# Fitting a helical minibinder to MraZ

A surface that mixes hydrocarbon with charge poses a double problem: a partner must cover its nonpolar patches while compensating the polar groups it cuts off from water. This site on the bacterial transcriptional regulator MraZ was such a surface, with leucines and aromatic rings lying among acidic and basic side chains.

Target sequence: MFIGEYQHNLDSKGRLAIPAKFRDRLIGGAIITRGLDHCLFVFTLKEWEVLAQKLIALPLAQSNSRAFVRLMLAGAMDVEIDKQGRILTPDYLRKYAGLKKQVAIAGLYNRIEIWDSEKWQDYKNKTEGSSDEIAEKLGELGI

Starting binder sequence: GRERRRERERLLAQARKIDKLMDKALDKAEEKIKKGKDPAEIFFKLFEAYNLFLIFLLQIIQKFPEDAEEVEELGESVTRRFWSRLFS

The two are predicted to dock like this:
Amino acid sequence: MFIGEYQHNLDSKGRLAIPAKFRDRLIGGAIITRGLDHCLFVFTLKEWEVLAQKLIALPLAQSNSRAFVRLMLAGAMDVEIDKQGRILTPDYLRKYAGLKKQVAIAGLYNRIEIWDSEKWQDYKNKTEGSSDEIAEKLGELGI
Amino acid sequence: GRERRRERERLLAQARKIDKLMDKALDKAEEKIKKGKDPAEIFFKLFEAYNLFLIFLLQIIQKFPEDAEEVEELGESVTRRFWSRLFS
């Protein structure tokens, strides 16, 4: 499981240091792809296979559901951690996420998320101010 | 101090409340899927709340590292339930 929050910088080639706590589970390869809310998702190969099988099995009658599946599957790229503990973030994914120099790296249990630091701060401010709102959203969704 | 302790207790109580509500939301989601609702549509409706909850938990861990073990267990448990129950 990935747990924690870190702030790192992209280098001039778009390489990003992975927090030391997260590196061992990414040895042997990882998958980087488009995430929701214009961030990037990073999975271990094992977690990616599980997720991909679940997504493929969905009865995708709706265009929103198909768009989500295509967004994640088609954007996926294999990456490896180099000897300096860095991954190379593909240019098309950096553009999708609006990544600048400063990025946030968040461990969210079954995945890592990579965000532009300013967007991440804005997103966190939404969650910190909305804990009761999260509870209301769960109730109001009729789920 | 006293203010920090009150904030800590409030945030932990909110995390436990949201955890219980997530469980109830998953129960209702399973009912709706049995009635023919699109599982992918239900996933999108729940995913934002689930993701916001995980980020809320990370903020608690950063602010109150002394509670990290309890909060990490909540996040692990809700993650396991969300991904296994919604697509089972």
């Amino acid at each position: 499981m990935f747990i924690g929050e870190y702030q790192h910088n992209l280098d001039s080639k778009g390489r990003l240091a992975i927090p030391a706590k997260f590196r061992d589970r990414l040895i042997g390869g990882a998958i980087i792809t488009r995430g929701l809310d214009h961030c990037l998702f990073v999975f271990t190969l094992k977690e990616w296979e599980v997720l991909a099988q679940k997504l493929i099995a969905l009865p995708l009658a709706q265009s929103n559901s198909r768009a989500f599946v295509r967004l994640m599957l088609a954007g996926a790229m294999d990456v490896e951690i180099d000897k300096q503990g860095r991954i190379l973030t593909p240019d098309y994914l950096r553009k999708y996420a609006g990544l600048k120099k400063q990025v946030a790296i968040a461990g969210l249990y079954n995945r890592i998320e990579i965000w532009d630091s300013e967007k991440w701060q804005d997103y966190k401010n939404k969650t910190e101010g909305s804990s009761d709102e999260i509870a209301e959203k769960l109730g109001e969704l009729g789920i | 101090g006293r203010e920090r302790r009150r904030e800590r207790e409030r945030l932990l109580a909110q995390a436990r409340k949201i955890d219980k509500l997530m469980d109830k939301a998953l129960d209702k989601a399973e009912e709706k899927i049995k009635k023919g609702k699109d599982p992918a549509e239900i996933f999108f409706k729940l995913f934002e709340a689930y993701n916001l909850f995980l980020i809320f938990l990370l903020q608690i861990i950063q602010k109150f590292p002394e509670d990290a073990e309890e909060v990490e267990e909540l996040g692990e448990s809700v993650t396991r339930r969300f991904w296994s129950r919604l697509f089972s």

The 88-residue binder had three helices, of which the second made most of the contacts. Each mutant was built on the template, meaning the best design so far, and compared with it. All structures and outcomes were computed, and none was checked by experiment.

## Gln14His, Phe44Ser, Asn51Gln and Leu58Arg

Computed binding went down. In the binder's second helix, Ser44 lost the phenylalanine's packing on target Ser65 and Phe68, while Arg58 traded packing on target Gly4 for a hydrogen bond to the Gly107 backbone. Gln51 reached target Glu113, and His14 kept the bond to target Ser131. The new polar contacts may not have repaid the lost nonpolar cover.

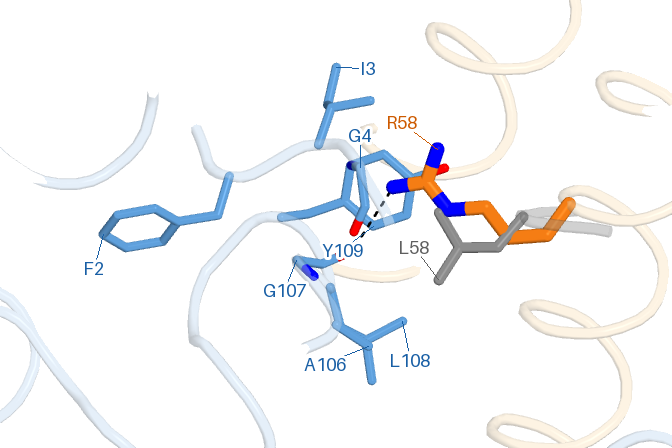
Leu58Arg near target Gly4 and Gly107, with the old side chain gray, the new one orange and target residues blue. Each close-up shows one of several predicted models, with close polar atoms joined by dashes; the text follows the consensus of the predictions, so the two can differ.

## Leu46Tyr and Asn51Tyr

This mutant ranked far worse. Binder Tyr51 exchanged the asparagine's hydrogen bond to target Arg111 for one to Glu113, and packed on Leu108 and Tyr123. Position 46 shifted from target Ile143 to Leu141. The contacts did not explain so large a decline, although a rigid ring may fit poorly among charged groups.

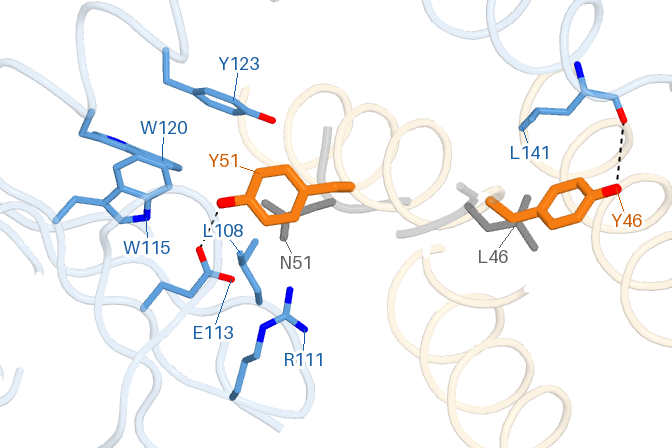
Asn51Tyr and Leu46Tyr with target Arg111, Glu113, Tyr123 and Leu141.

## Leu52Ala and Leu54Ser

The pair was predicted to be advantageous and became the template. In the second helix, Ala52 kept contact with target Ile134 but gave up Tyr123 and Thr127. Ser54 still lay against target Leu108 and Tyr109 and added a hydrogen bond to Arg111, plausibly supplying a polar partner that leucine could not.

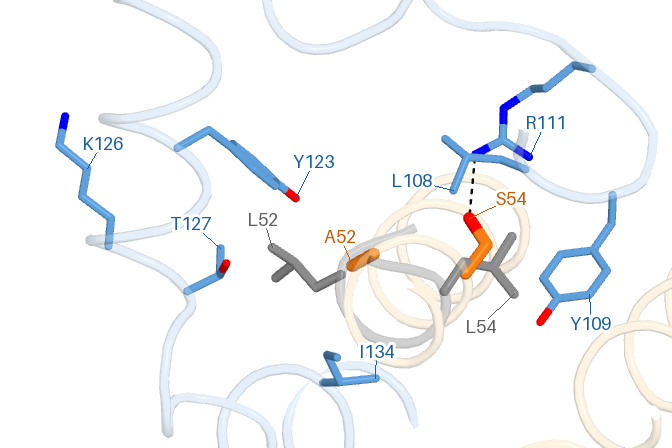
Leu52Ala and Leu54Ser with target Leu108, Tyr109, Arg111 and Ile134.

## Phe53His and Glu72Gln

The mutant ranked below the template. Either ring at binder position 53 only grazed target Ile134, and position 72, in the third helix, stayed on target Ile3. A neighboring backbone hydrogen bond, from binder Val71 to target Tyr109, disappeared, but the cause of the decline was unclear.

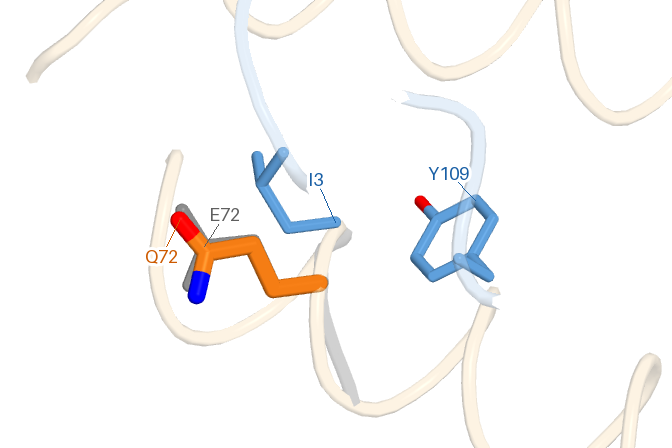
Glu72Gln beside target Ile3 and Tyr109.

## Leu46Ala and Asn51Arg

Computed binding went up, and both replacements were carried forward. Binder Asn51 had touched target Leu36 and hydrogen-bonded to Arg111. Arg51 formed salt bridges with target Asp37 and Glu113, bonded to the Leu36 backbone and packed on Phe41. A long chain with a positive tip appeared to suit this mixed pocket, despite the like charge of Arg111. Ala46 largely withdrew from target Leu141, and its own effect could not be separated.

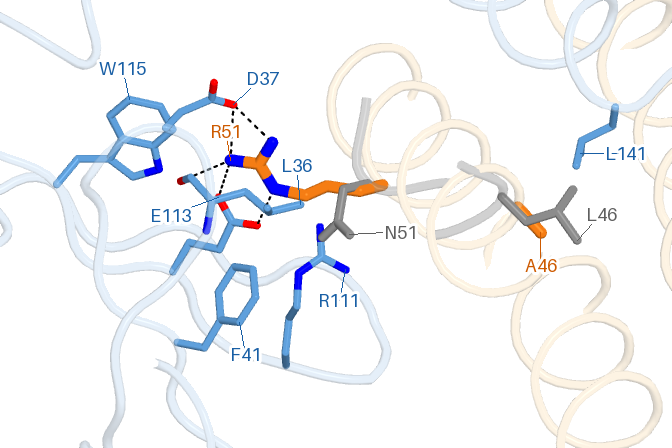
Asn51Arg and Leu46Ala with target Leu36, Asp37, Glu113 and Leu141.

## Ala25Leu, Ala46Val, Tyr50Asp and Phe87Val

Together these were predicted to be damaging. Binder Asp50 lost the tyrosine's hydrogen bond and packing with target Asn110, a possible source of the decline. Near the binder's C-terminus, Val87 kept the contacts with target Val50, Leu51 and Lys54. Leu25 reached target Ile143, which Val46 only brushed.

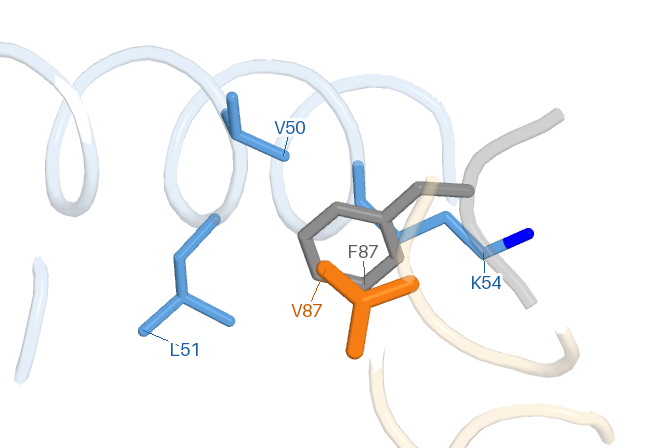
Phe87Val against target Val50, Leu51 and Lys54.

## Arg51Asn and Ser54Phe

A much weaker binder was expected. Asn51 bonded to target Arg111 but surrendered the salt bridges. Binder Phe54 packed on target Ile3, Leu108 and Tyr109 at the price of the serine's hydrogen bond. Added hydrophobic contact seemingly could not replace this polar network.

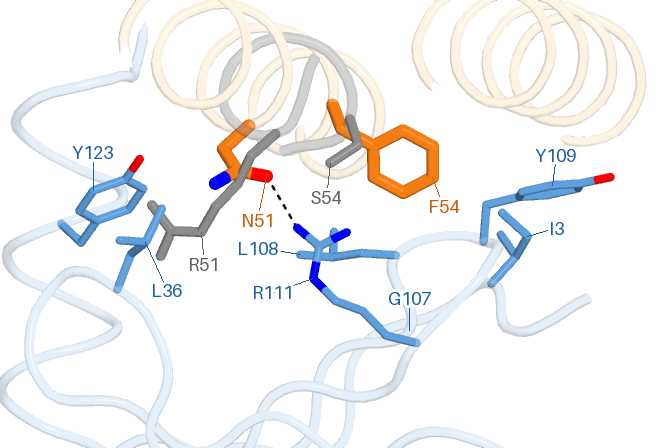
Arg51Asn and Ser54Phe with target Ile3, Leu36, Tyr109 and Arg111.

## Leu11Lys and Ala52Leu

These replacements were predicted to be tolerated, without displacing the template. In the first helix, Lys11 loosened the contact with target Gly129. Binder Leu52 touched target Glu133 and Ile134 as well as Lys137. Restoring leucine at no net cost suggested that Ser54 had mattered more than Ala52 in the earlier gain.

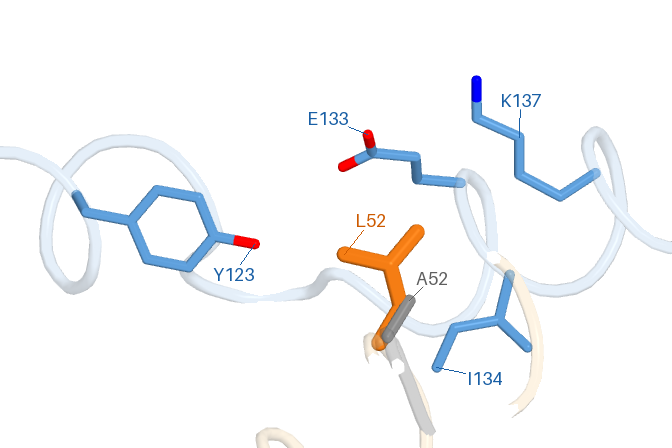
Ala52Leu beside target Glu133, Ile134 and Lys137.

## Ile55Val and Gln62Glu

Computed binding fell. The shorter binder Val55 kept target Leu108 and Tyr123 but no longer reached Trp120. Binder Glu62 gained a salt bridge to target Lys124, yet set a negative charge beside Glu5, where glutamine had packed. Lost cover, repulsion or both could have been responsible.

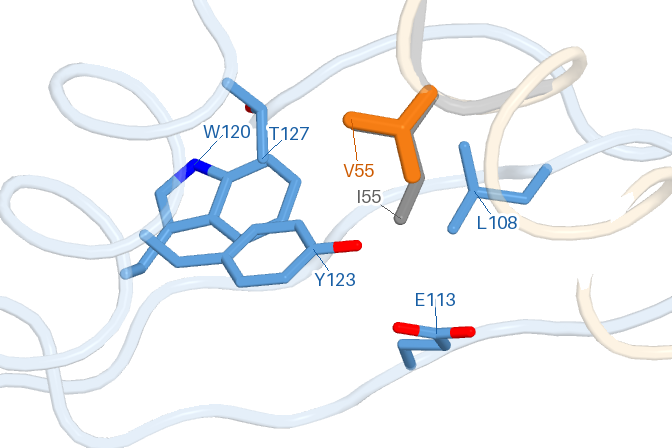
Ile55Val with target Leu108, Trp120 and Tyr123.

## Ile18Tyr and Phe53Tyr

The ranking hardly moved, and the template stayed. Tyr18, in the first helix, extended packing from target Ser131 and Ile134 to Ala135 and Leu138. Binder Tyr53 rested on target Ile134 as phenylalanine had. This helical face apparently had room for larger rings but offered little in return.

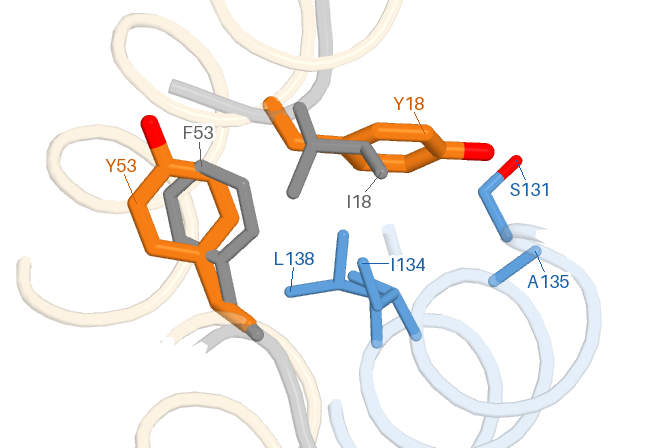
Ile18Tyr and Phe53Tyr along target Ser131, Ile134, Ala135 and Leu138.

## Glu48Lys and Leu57Val

Computed binding was essentially unchanged, so neither was kept. Binder Glu48 had only skirted target Lys137, and Lys48 packed against it despite their like charges, perhaps because flexible chains can hold their tips apart. Binder Val57 settled more closely on target Tyr109.

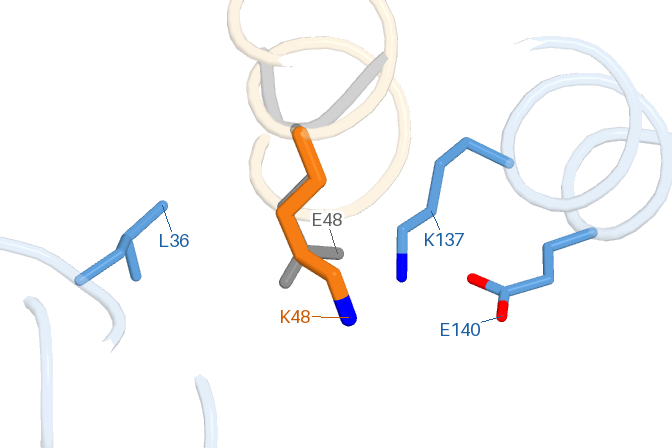
Glu48Lys near target Leu36, Lys137 and Glu140.

## Pro39Lys, Arg51Tyr, Ile55Thr and Leu86Val

This set was predicted to be severely damaging. Binder Tyr51 packed on target Leu36 and Phe41 and hydrogen-bonded to Asp37, but being neutral it formed no salt bridges. Thr55 lost target Leu108, Lys39 lost the proline's packing on target Pro59, and Val86 lost a backbone bond to target Lys54. The losses may have been cumulative.

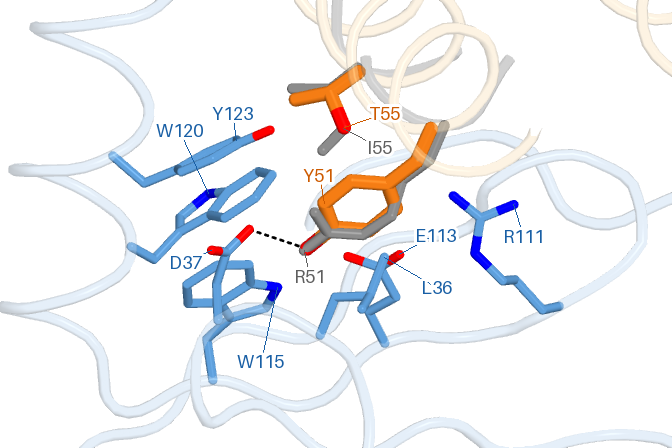
Arg51Tyr and Ile55Thr with target Asp37, Glu113, Trp120 and Tyr123.

## Asp38Glu, Phe56Thr, Glu72Ile and Phe87Leu

Computed binding dropped sharply, and the binder shifted on the target. Thr56 abandoned the phenylalanine's packing on target Ser130, Ser131 and Ile134, possibly removing a support. Elsewhere, binder Glu38 bonded to target Ser63, Ile72 added target Met1, and Leu87 exchanged target Val50 for Leu55. The movement made individual effects hard to assign.

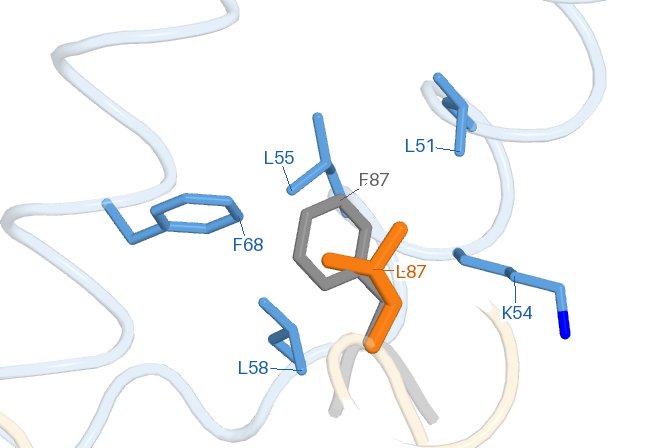
Phe87Leu near target Leu51, Lys54 and Leu55, with the old binder laid onto the new pose.

## Arg10Glu, Arg51Asn, Phe53Tyr and Ile55Lys

The mutant ranked about level with the template, which was retained. Binder Asn51 again lost the salt bridges, but Lys55 now paired with target Glu113 while packing on Leu108, Trp115, Trp120 and Tyr123. This suggested that the positive charge could be delivered from one helical turn away. Binder Glu10 lost a bond to the target Gly129 backbone, and Tyr53 stayed on target Ile134.

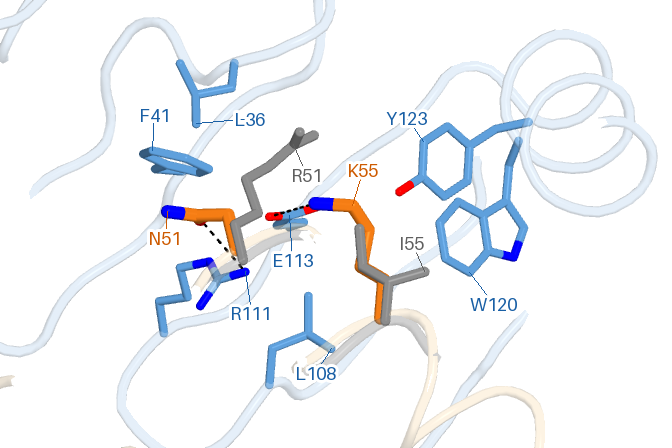
Arg51Asn and Ile55Lys with target Arg111, Glu113, Trp120 and Tyr123.

## Gln59Arg and Trp83Gln

The predicted effect was neutral, and the template stood. Binder Arg59 exchanged a hydrogen bond to target Thr127 for one to the Lys124 backbone and a salt bridge with Glu128. In the third helix, Gln83 gave up packing on target Leu51 but bonded to Asn110. Gains and losses may have canceled.

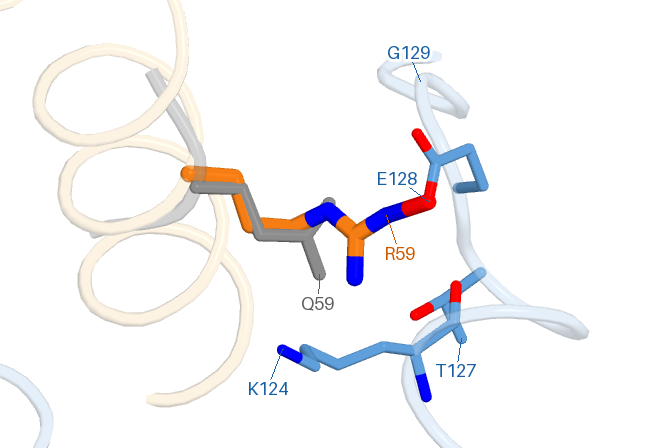
Gln59Arg with target Lys124, Thr127 and Glu128.

## Ile18Phe, Lys28Val, Ile42Gln and Leu58Ile

The mutant ranked far below the template and sat differently on the target. Binder Ile58 kept target Gly4 and touched Glu5 but lost Ala106 and Leu108, perhaps because branching near the backbone fitted these strands poorly. Phe18 lost target Ile134, Val28 moved from target Gly142 to Leu141 and Ile143, and position 42 remained marginal.

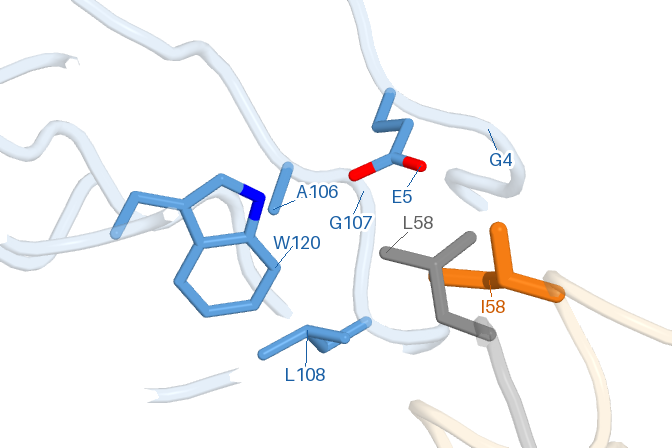
Leu58Ile with target Gly4, Glu5, Ala106 and Leu108.

## Lys32Leu, Glu41Asp, Gln62Leu and Phe87Leu

A stronger binder was expected, and the mutant became the template. Binder Glu41 had scarcely reached target Ser65, whereas Asp41 hydrogen-bonded to Ser63, Ser65 and the backbone of Asn64 and Ser65. A short carboxylate is well suited to capping the start of a helix, which may explain the gain, although it was not tested alone. Binder Leu62 stayed on target Glu5, Leu87 preserved the phenylalanine's contacts, and Leu32 gave up a bond to the target Leu141 backbone.

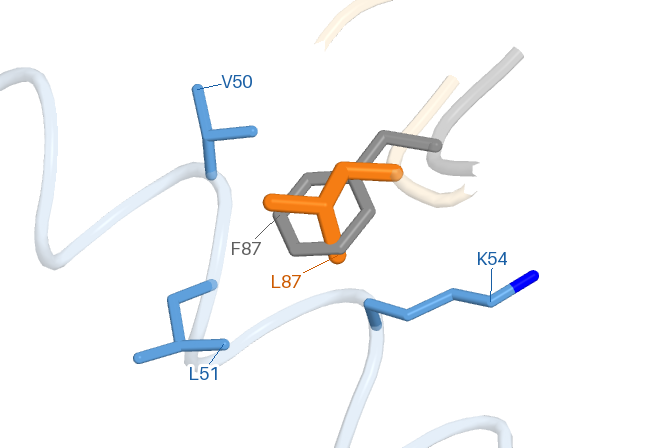
Phe87Leu against target Val50, Leu51 and Lys54.

## The resulting design

This last mutant was the best overall, ranking far above the start with a confidently predicted interface. It carried Lys32Leu, Glu41Asp, Leu46Ala, Asn51Arg, Leu52Ala, Leu54Ser, Gln62Leu and Phe87Leu.

Final binder sequence: GRERRRERERLLAQARKIDKLMDKALDKAEELIKKGKDPADIFFKAFEAYRAFSIFLLQIILKFPEDAEEVEELGESVTRRFWSRLLS

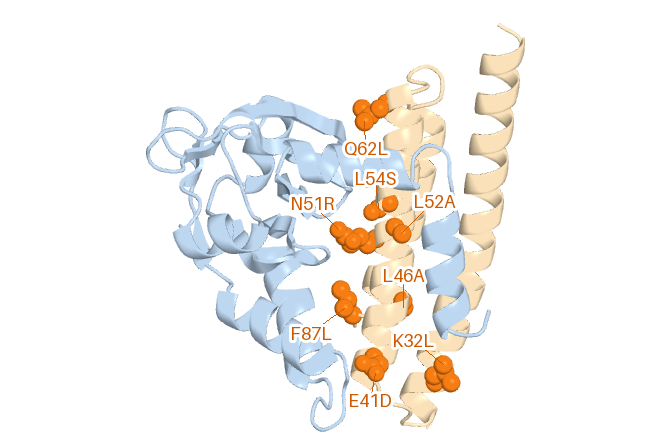
The final complex, with the target pale blue, the binder pale orange and side chains that differ from the start as orange spheres.

## What the predictions favored

The binder's second helix carried the interface. The predictions favored a long, positive side chain reaching target Glu113, from Arg51 or alternatively Lys55, a small hydroxyl at 54 beside target Arg111, and aspartate at 41 against target Ser63 to Ser65. Around these, they favored keeping Phe44 on target Phe68, Tyr50 on Asn110, a side chain at 55 long enough to span Leu108 and Trp120, Phe56 on Ile134, and Leu58 on Gly4 and Leu108. Phenylalanine or leucine at binder position 87 covered target Val50 and Leu51.

Lower-ranking designs had tyrosine at binder position 51, phenylalanine at 54, small residues at 44, 55 or 56, arginine or isoleucine at 58, or an acid at 50 or 62. These are choices to avoid, though each came with other replacements. Throughout, matching charge and shape to the local surface appeared to count for more than adding bulk.